Fitting a nanobody to the toxin ParE4

How do you get a protein to hold a surface that is both greasy and charged? Our target was ParE4, a toxin from Brevundimonas, and its largely helical site set leucines and aromatic rings among glutamates and arginines. Covering the hydrocarbon pays, but stripping water from a charge costs energy unless the binder offers something in return.

The target had this sequence: MTRLRLSEDAEADLRLIFWQGLEMFGARQTETYISGLEDQLQQLLLFPDTGRLHTDIQPPVRVQPYGAHVIIYEHIDDIVAVLRIRSAREDWTASPLGSDWP

The starting nanobody had this one: QVQLQESGGGLVQAGGSLRLSCAASGSIISSYVVGWYRQAPGKQRELVAHSFRIGVTAYADSVKGRFTISRDNAKNTVYLQMNSLKPEDTAVYYCNANRWTSGGKRDNYWGQGTQVTVSS

Every structure and outcome here was computed, and none was confirmed by experiment. Residues are numbered sequentially along each chain, without an antibody numbering scheme.

In the starting model, the binder's CDR2 loop made most of the contacts, reaching from the target's Leu6 and Arg15 across to its Glu38 and Asp39. Framework residue Leu47 lay against the target's Phe18 and Trp19, while CDR3 met the target helix around Glu31. Each round began from the best design so far.

The first round changed arginine 106 to tyrosine in CDR3, where the arginine had formed a salt bridge with the target's Glu31. Following this substitution, the target was predicted to be bound better than by the starting design. The tyrosine lay against the target's Arg28, the binder's Asn98 came up against Glu31, and its Trp100 gained a hydrogen bond to the target's Thr32. The new packing probably outweighed the lost ion pair, and Tyr106 was carried forward.

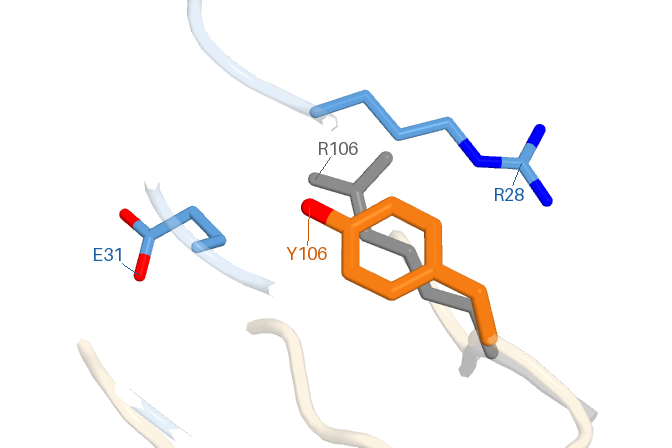
Arginine 106 to tyrosine, with the old side chain gray, the new one orange, and the target's Arg28 and Glu31 blue. Throughout, dashed lines are the polar contacts of just the one model drawn; the discussion ignores those that don't recur across predictions.

Round two changed arginine 53 to lysine, isoleucine 54 to tyrosine and threonine 57 to lysine, all in CDR2. On the target, the arginine had paired with Glu38 and Asp39, the isoleucine had touched Leu6 and Glu38, and the threonine's backbone had hydrogen-bonded to Arg15. In comparison to the best design so far, this binder showed a large loss of predicted affinity. It could not be placed reliably on the target, and no single substitution could be blamed.

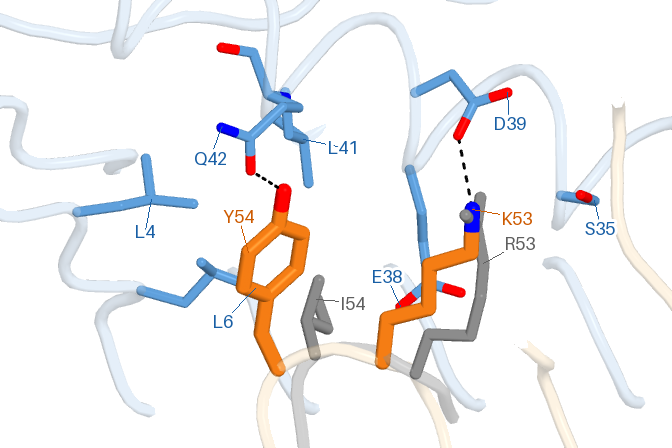
Isoleucine 54 to tyrosine and arginine 53 to lysine, with the target's Leu6, Glu38 and Asp39.

Round three changed tyrosine 106 to phenylalanine, removing the hydroxyl from the ring beside the target's Arg28. Given this substitution, the variant was expected to fall short of the best design so far in binding. The ring now met the target's Glu31 and Thr32 instead, suggesting that the hydroxyl had helped position it. The tyrosine stayed.

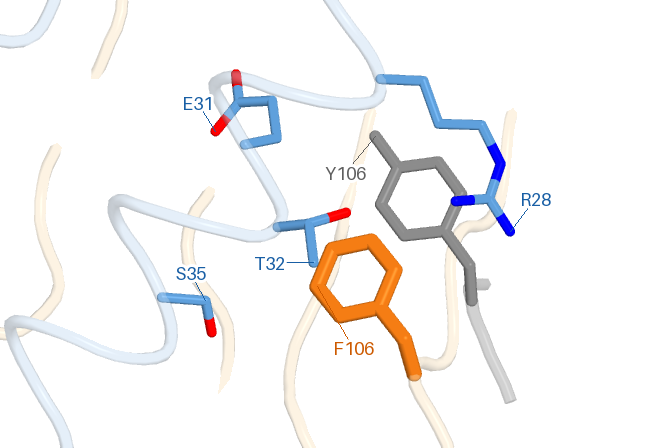
Tyrosine 106 to phenylalanine, with the target's Arg28, Glu31 and Thr32.

Round four changed histidine 50 to asparagine, where CDR2 rested on the target's Phe18. Following this substitution, the target was predicted to be bound less well. Asparagine still reached Phe18, as now did the binder's Ala58, and its Tyr106 gained a hydrogen bond to the target's Glu31. The contacts therefore did not explain the loss, though a ring may suit an aromatic neighbor better than a small amide does.

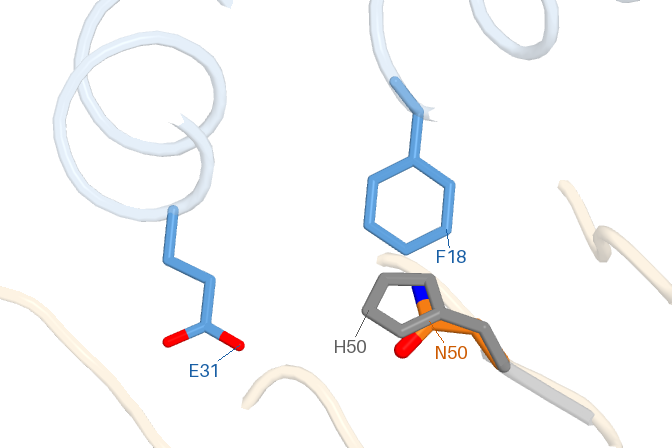
Histidine 50 to asparagine, with the target's Phe18 and Glu31.

Round five changed valine 56 to isoleucine, tyrosine 59 to histidine and tyrosine 106 to serine. In CDR2, the valine had touched the target's Glu11 and Leu14, and Tyr59 had grazed its Trp19; in CDR3, Tyr106 had leaned on its Arg28. Compared with the best design so far, this binder showed a steep loss of computed affinity. No dependable binding arrangement emerged. Losing the ring at 106 may have contributed, but its share could not be separated.

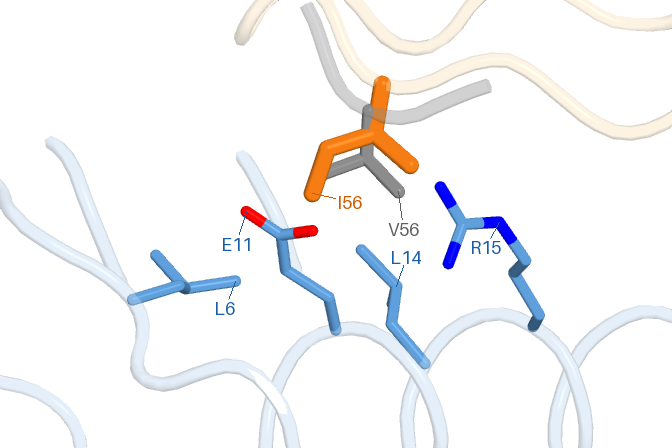
Valine 56 to isoleucine, with the target's Leu6, Glu11, Leu14 and Arg15.

Round six changed phenylalanine 52 to tryptophan. This CDR2 ring had sat on a hydrophobic patch formed by the target's Leu14, Phe18 and Ile34. Given the larger ring, the variant was expected to fall far short of the best design so far. Tryptophan kept those partners and added the target's Glu38, but the binder's Asn98 and Tyr106 lost their packing against the target's Glu31 and Arg28. The extra bulk may have shifted the binder enough to loosen CDR3.

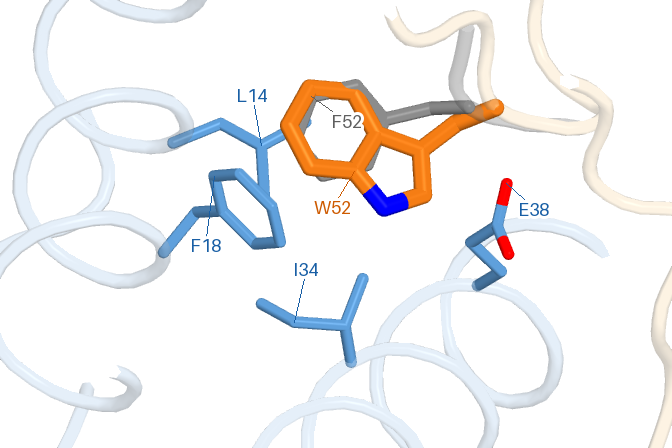
Phenylalanine 52 to tryptophan, with the target's Leu14, Phe18, Ile34 and Glu38.

Round seven changed phenylalanine 52 to leucine, tyrosine 59 to glutamine and asparagine 98 to arginine. Their respective target partners had been the hydrophobic patch, Trp19, faintly, and Glu31. Following these substitutions, the target was predicted to be bound far more weakly. The complex was too uncertain to read, so poorer filling of the patch was only one possible cause.

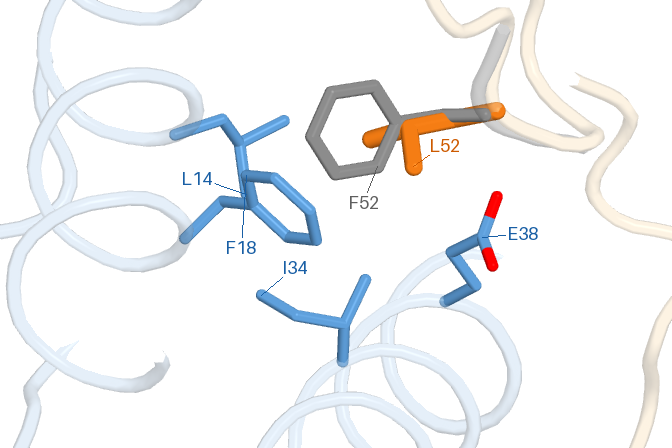
Phenylalanine 52 to leucine, with the target's Leu14, Phe18, Ile34 and Glu38.

Round eight changed phenylalanine 52 to threonine, arginine 53 to tyrosine and valine 56 to arginine. These had engaged the target's hydrophobic patch, its Glu38 and Asp39, and its Glu11 and Leu14, respectively. In comparison to the best design so far, the binder showed a large loss of modelled affinity and had no convincing placement. Giving up an aromatic contact and the salt bridges together was plausibly too much.

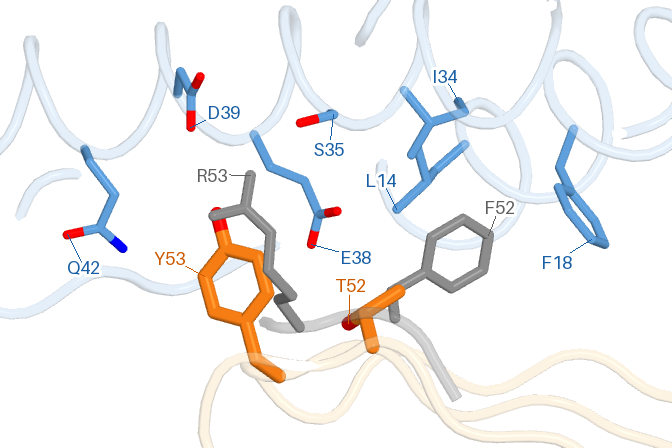
Arginine 53 to tyrosine and phenylalanine 52 to threonine, overlaid on the earlier design's pose, with the target's Phe18, Ile34, Glu38 and Asp39.

Round nine changed tyrosine 106 to histidine, again at the contact with the target's Arg28. Given this substitution, the variant was expected to trail the best design so far in binding. Histidine only brushed the target's Arg28 and Glu31, and the binder's Asn98 slipped off Glu31. The smaller ring apparently lacked the reach of tyrosine.

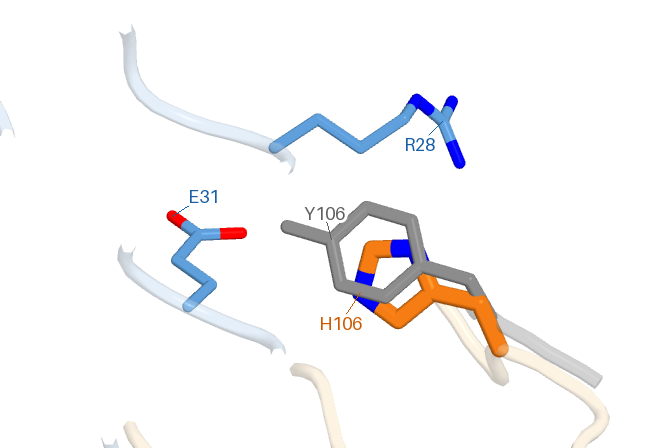
Tyrosine 106 to histidine, with the target's Arg28 and Glu31.

Round ten changed phenylalanine 52 to leucine, asparagine 98 to histidine and tryptophan 100 to threonine. The phenylalanine had covered the hydrophobic patch, while the CDR3 pair had met the target's Glu31 and Thr32. Following these substitutions, the target was predicted to be bound much worse. The binder's position was unresolved; shrinking aromatic side chains in both loops might have removed too much packing.

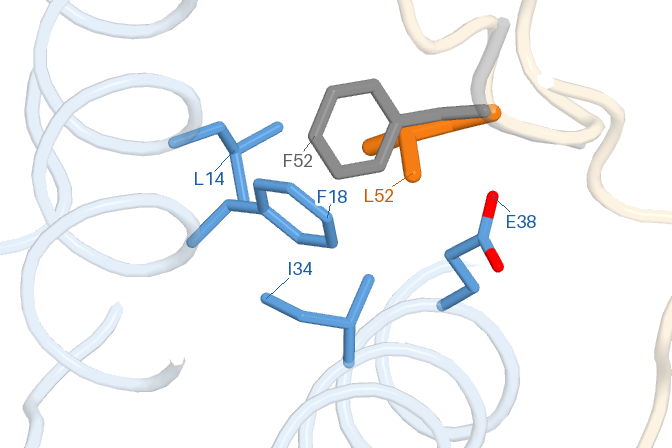
Phenylalanine 52 to leucine, beside the target's Leu14, Phe18, Ile34 and Glu38.

Round eleven changed tyrosine 106 to leucine, replacing the ring that lay on the target's Arg28. Compared with the best design so far, still the one from round one, this binder showed a severe loss of predicted affinity. No trustworthy complex was obtained. Since phenylalanine and histidine had cost less, the position seemed to prefer a flat ring to a branched hydrocarbon.

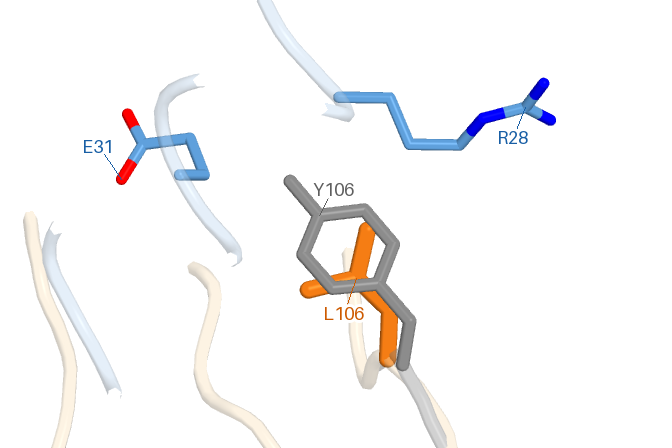
Tyrosine 106 to leucine, with the target's Arg28 and Glu31.

Round twelve changed threonine 57 to histidine, where the binder's backbone hydrogen-bonded to the target's Arg15. Given this substitution, the variant was expected to roughly equal the best design so far in binding. The bond persisted, presumably because a main-chain contact asks little of the side chain. Threonine was retained.

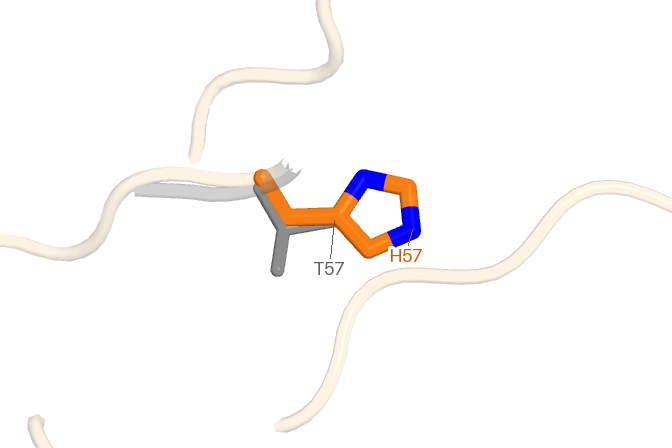
Threonine 57 to histidine, with no target residue near enough to be drawn.

Round thirteen changed valine 33 to methionine in CDR1, where the valine had scarcely reached the target's Glu31 and Glu38. Following this substitution, the target was predicted to be bound better than by the best design so far. Methionine settled against the target's Glu31 and Ile34. The binder's Asn98 and Tyr106 both gained hydrogen bonds to Glu31, although its Trp100 lost the one to the target's Thr32. The longer, flexible side chain probably filled space that valine had left open, and Met33 was carried forward.

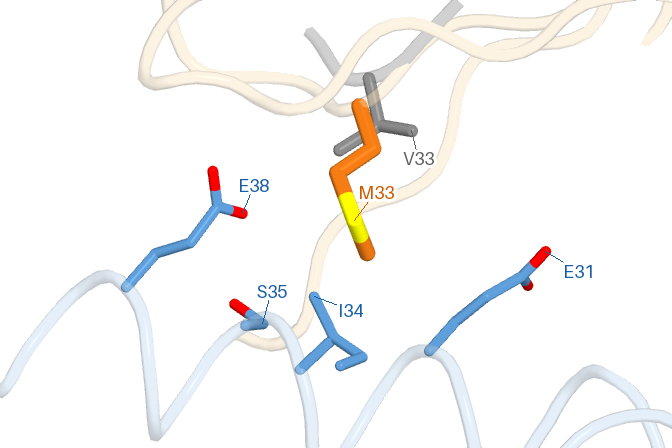
Valine 33 to methionine, with the target's Glu31, Ile34, Ser35 and Glu38.

Round fourteen changed phenylalanine 52 to arginine, over the target's Leu14, Phe18 and Ile34. In comparison to the best design so far, this binder showed a large loss of computed affinity. Its placement was uncertain, but a charge would likely be costly to bury on that hydrocarbon, even with target glutamates nearby.

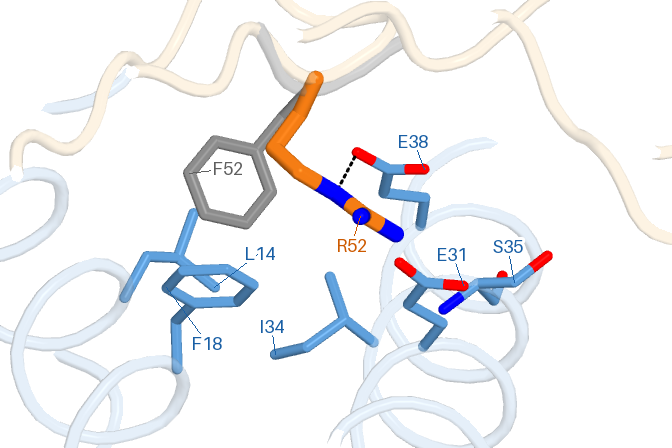
Phenylalanine 52 to arginine, with the target's Leu14, Phe18, Glu31, Ile34 and Glu38.

Round fifteen changed serine 31 to aspartate, valine 56 to tyrosine and tryptophan 100 to leucine. The serine, in CDR1, had lacked a steady partner; the valine had touched the target's Glu11 and Leu14; and the tryptophan had rested on its Thr32, with a backbone hydrogen bond to its Ser35. Given these substitutions, the variant was expected to surpass the best design so far in binding.

The new Tyr56 lay against the target's Leu6 and Glu11 and hydrogen-bonded to the Leu6 backbone. The binder's Leu100 kept the contact with Thr32, and its Asp31 remained unengaged. Its Met33 and Ala58 also gained contacts with the target's Glu38 and Phe18, respectively. Tyrosine's reach to the target strand offered a tempting explanation, but no variant isolated it. All three substitutions were carried forward.

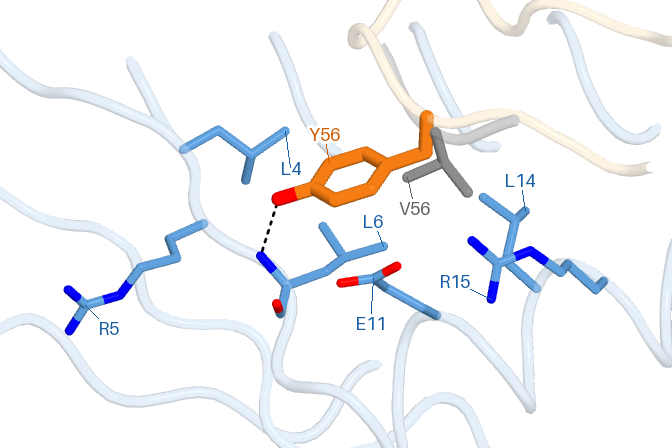
Valine 56 to tyrosine, with the target's Leu6, Glu11, Leu14 and Arg15.

Round sixteen changed tyrosine 59 to tryptophan, where the tyrosine had only skimmed the target's Trp19. Following this substitution, the target was predicted to be bound about as well as before. Tryptophan lay against the target's Arg15 and made a backbone hydrogen bond to Trp19. These added contacts brought no evident benefit, and tyrosine stayed.

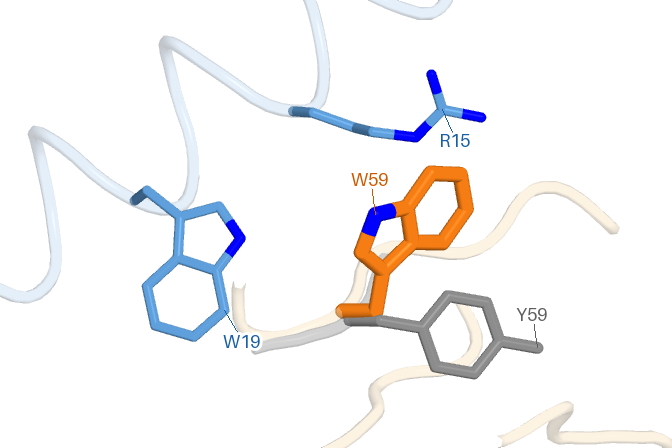
Tyrosine 59 to tryptophan, with the target's Arg15 and Trp19.

Round seventeen changed leucine 100 to histidine, at the contact with the target's Thr32. Compared with the best design so far, this binder showed essentially no change in predicted affinity. Histidine touched the same threonine, which suggested a position tolerant of polar and nonpolar side chains alike. Leucine was retained.

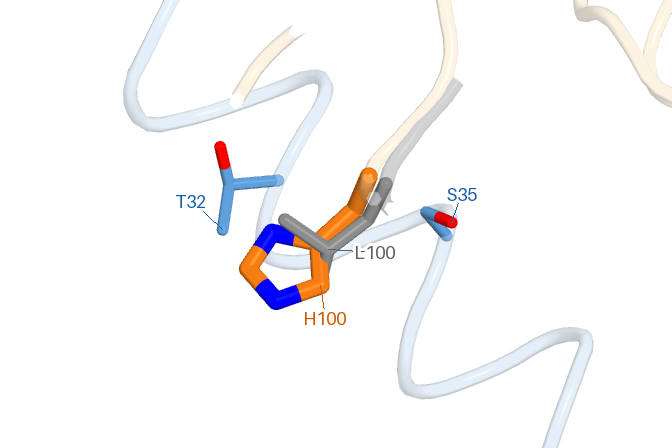
Leucine 100 to histidine, with the target's Thr32 and Ser35.

The best design overall came from round fifteen. It carried Asp31, Met33, Tyr56, Leu100 and Tyr106, had a confidently modelled interface, and was predicted to bind far better than the start.

Its sequence was: QVQLQESGGGLVQAGGSLRLSCAASGSIISDYMVGWYRQAPGKQRELVAHSFRIGYTAYADSVKGRFTISRDNAKNTVYLQMNSLKPEDTAVYYCNANRLTSGGKYDNYWGQGTQVTVSS

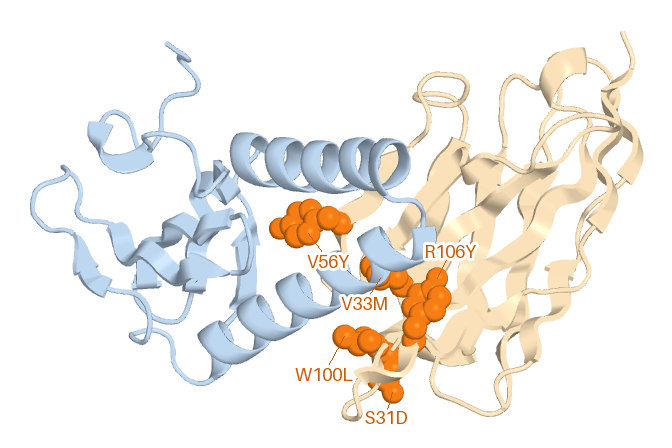
The final complex, with the target pale blue, the binder pale orange, and side chains that differ from the start as orange spheres.

So what did this target want from a binder? The predictions favored phenylalanine at binder position 52, on the target's Leu14, Phe18 and Ile34, with histidine at 50 beside it and the longer methionine at 33. At 106 they favored tyrosine, which ultimately lay on the target's Arg28 and hydrogen-bonded to its Glu31. The best design also kept Arg53 paired with the target's Glu38 and Asp39, kept Ile54 against that glutamate, and extended Tyr56 to the target's Leu6, though none of these was varied alone.

Binder positions 57, 59 and 100 each tolerated an alternative without predicted gain. What the predictions argued against was extra bulk or positive charge at 52, a small amide at 50, and trading away tyrosine at 106, especially for a side chain without a ring. Every combination that shrank the binder's Phe52 or replaced its Arg53 also fared badly. Overall, they favored nonpolar side chains sized to the hydrophobic patch, with polar partners for the acidic residues around it.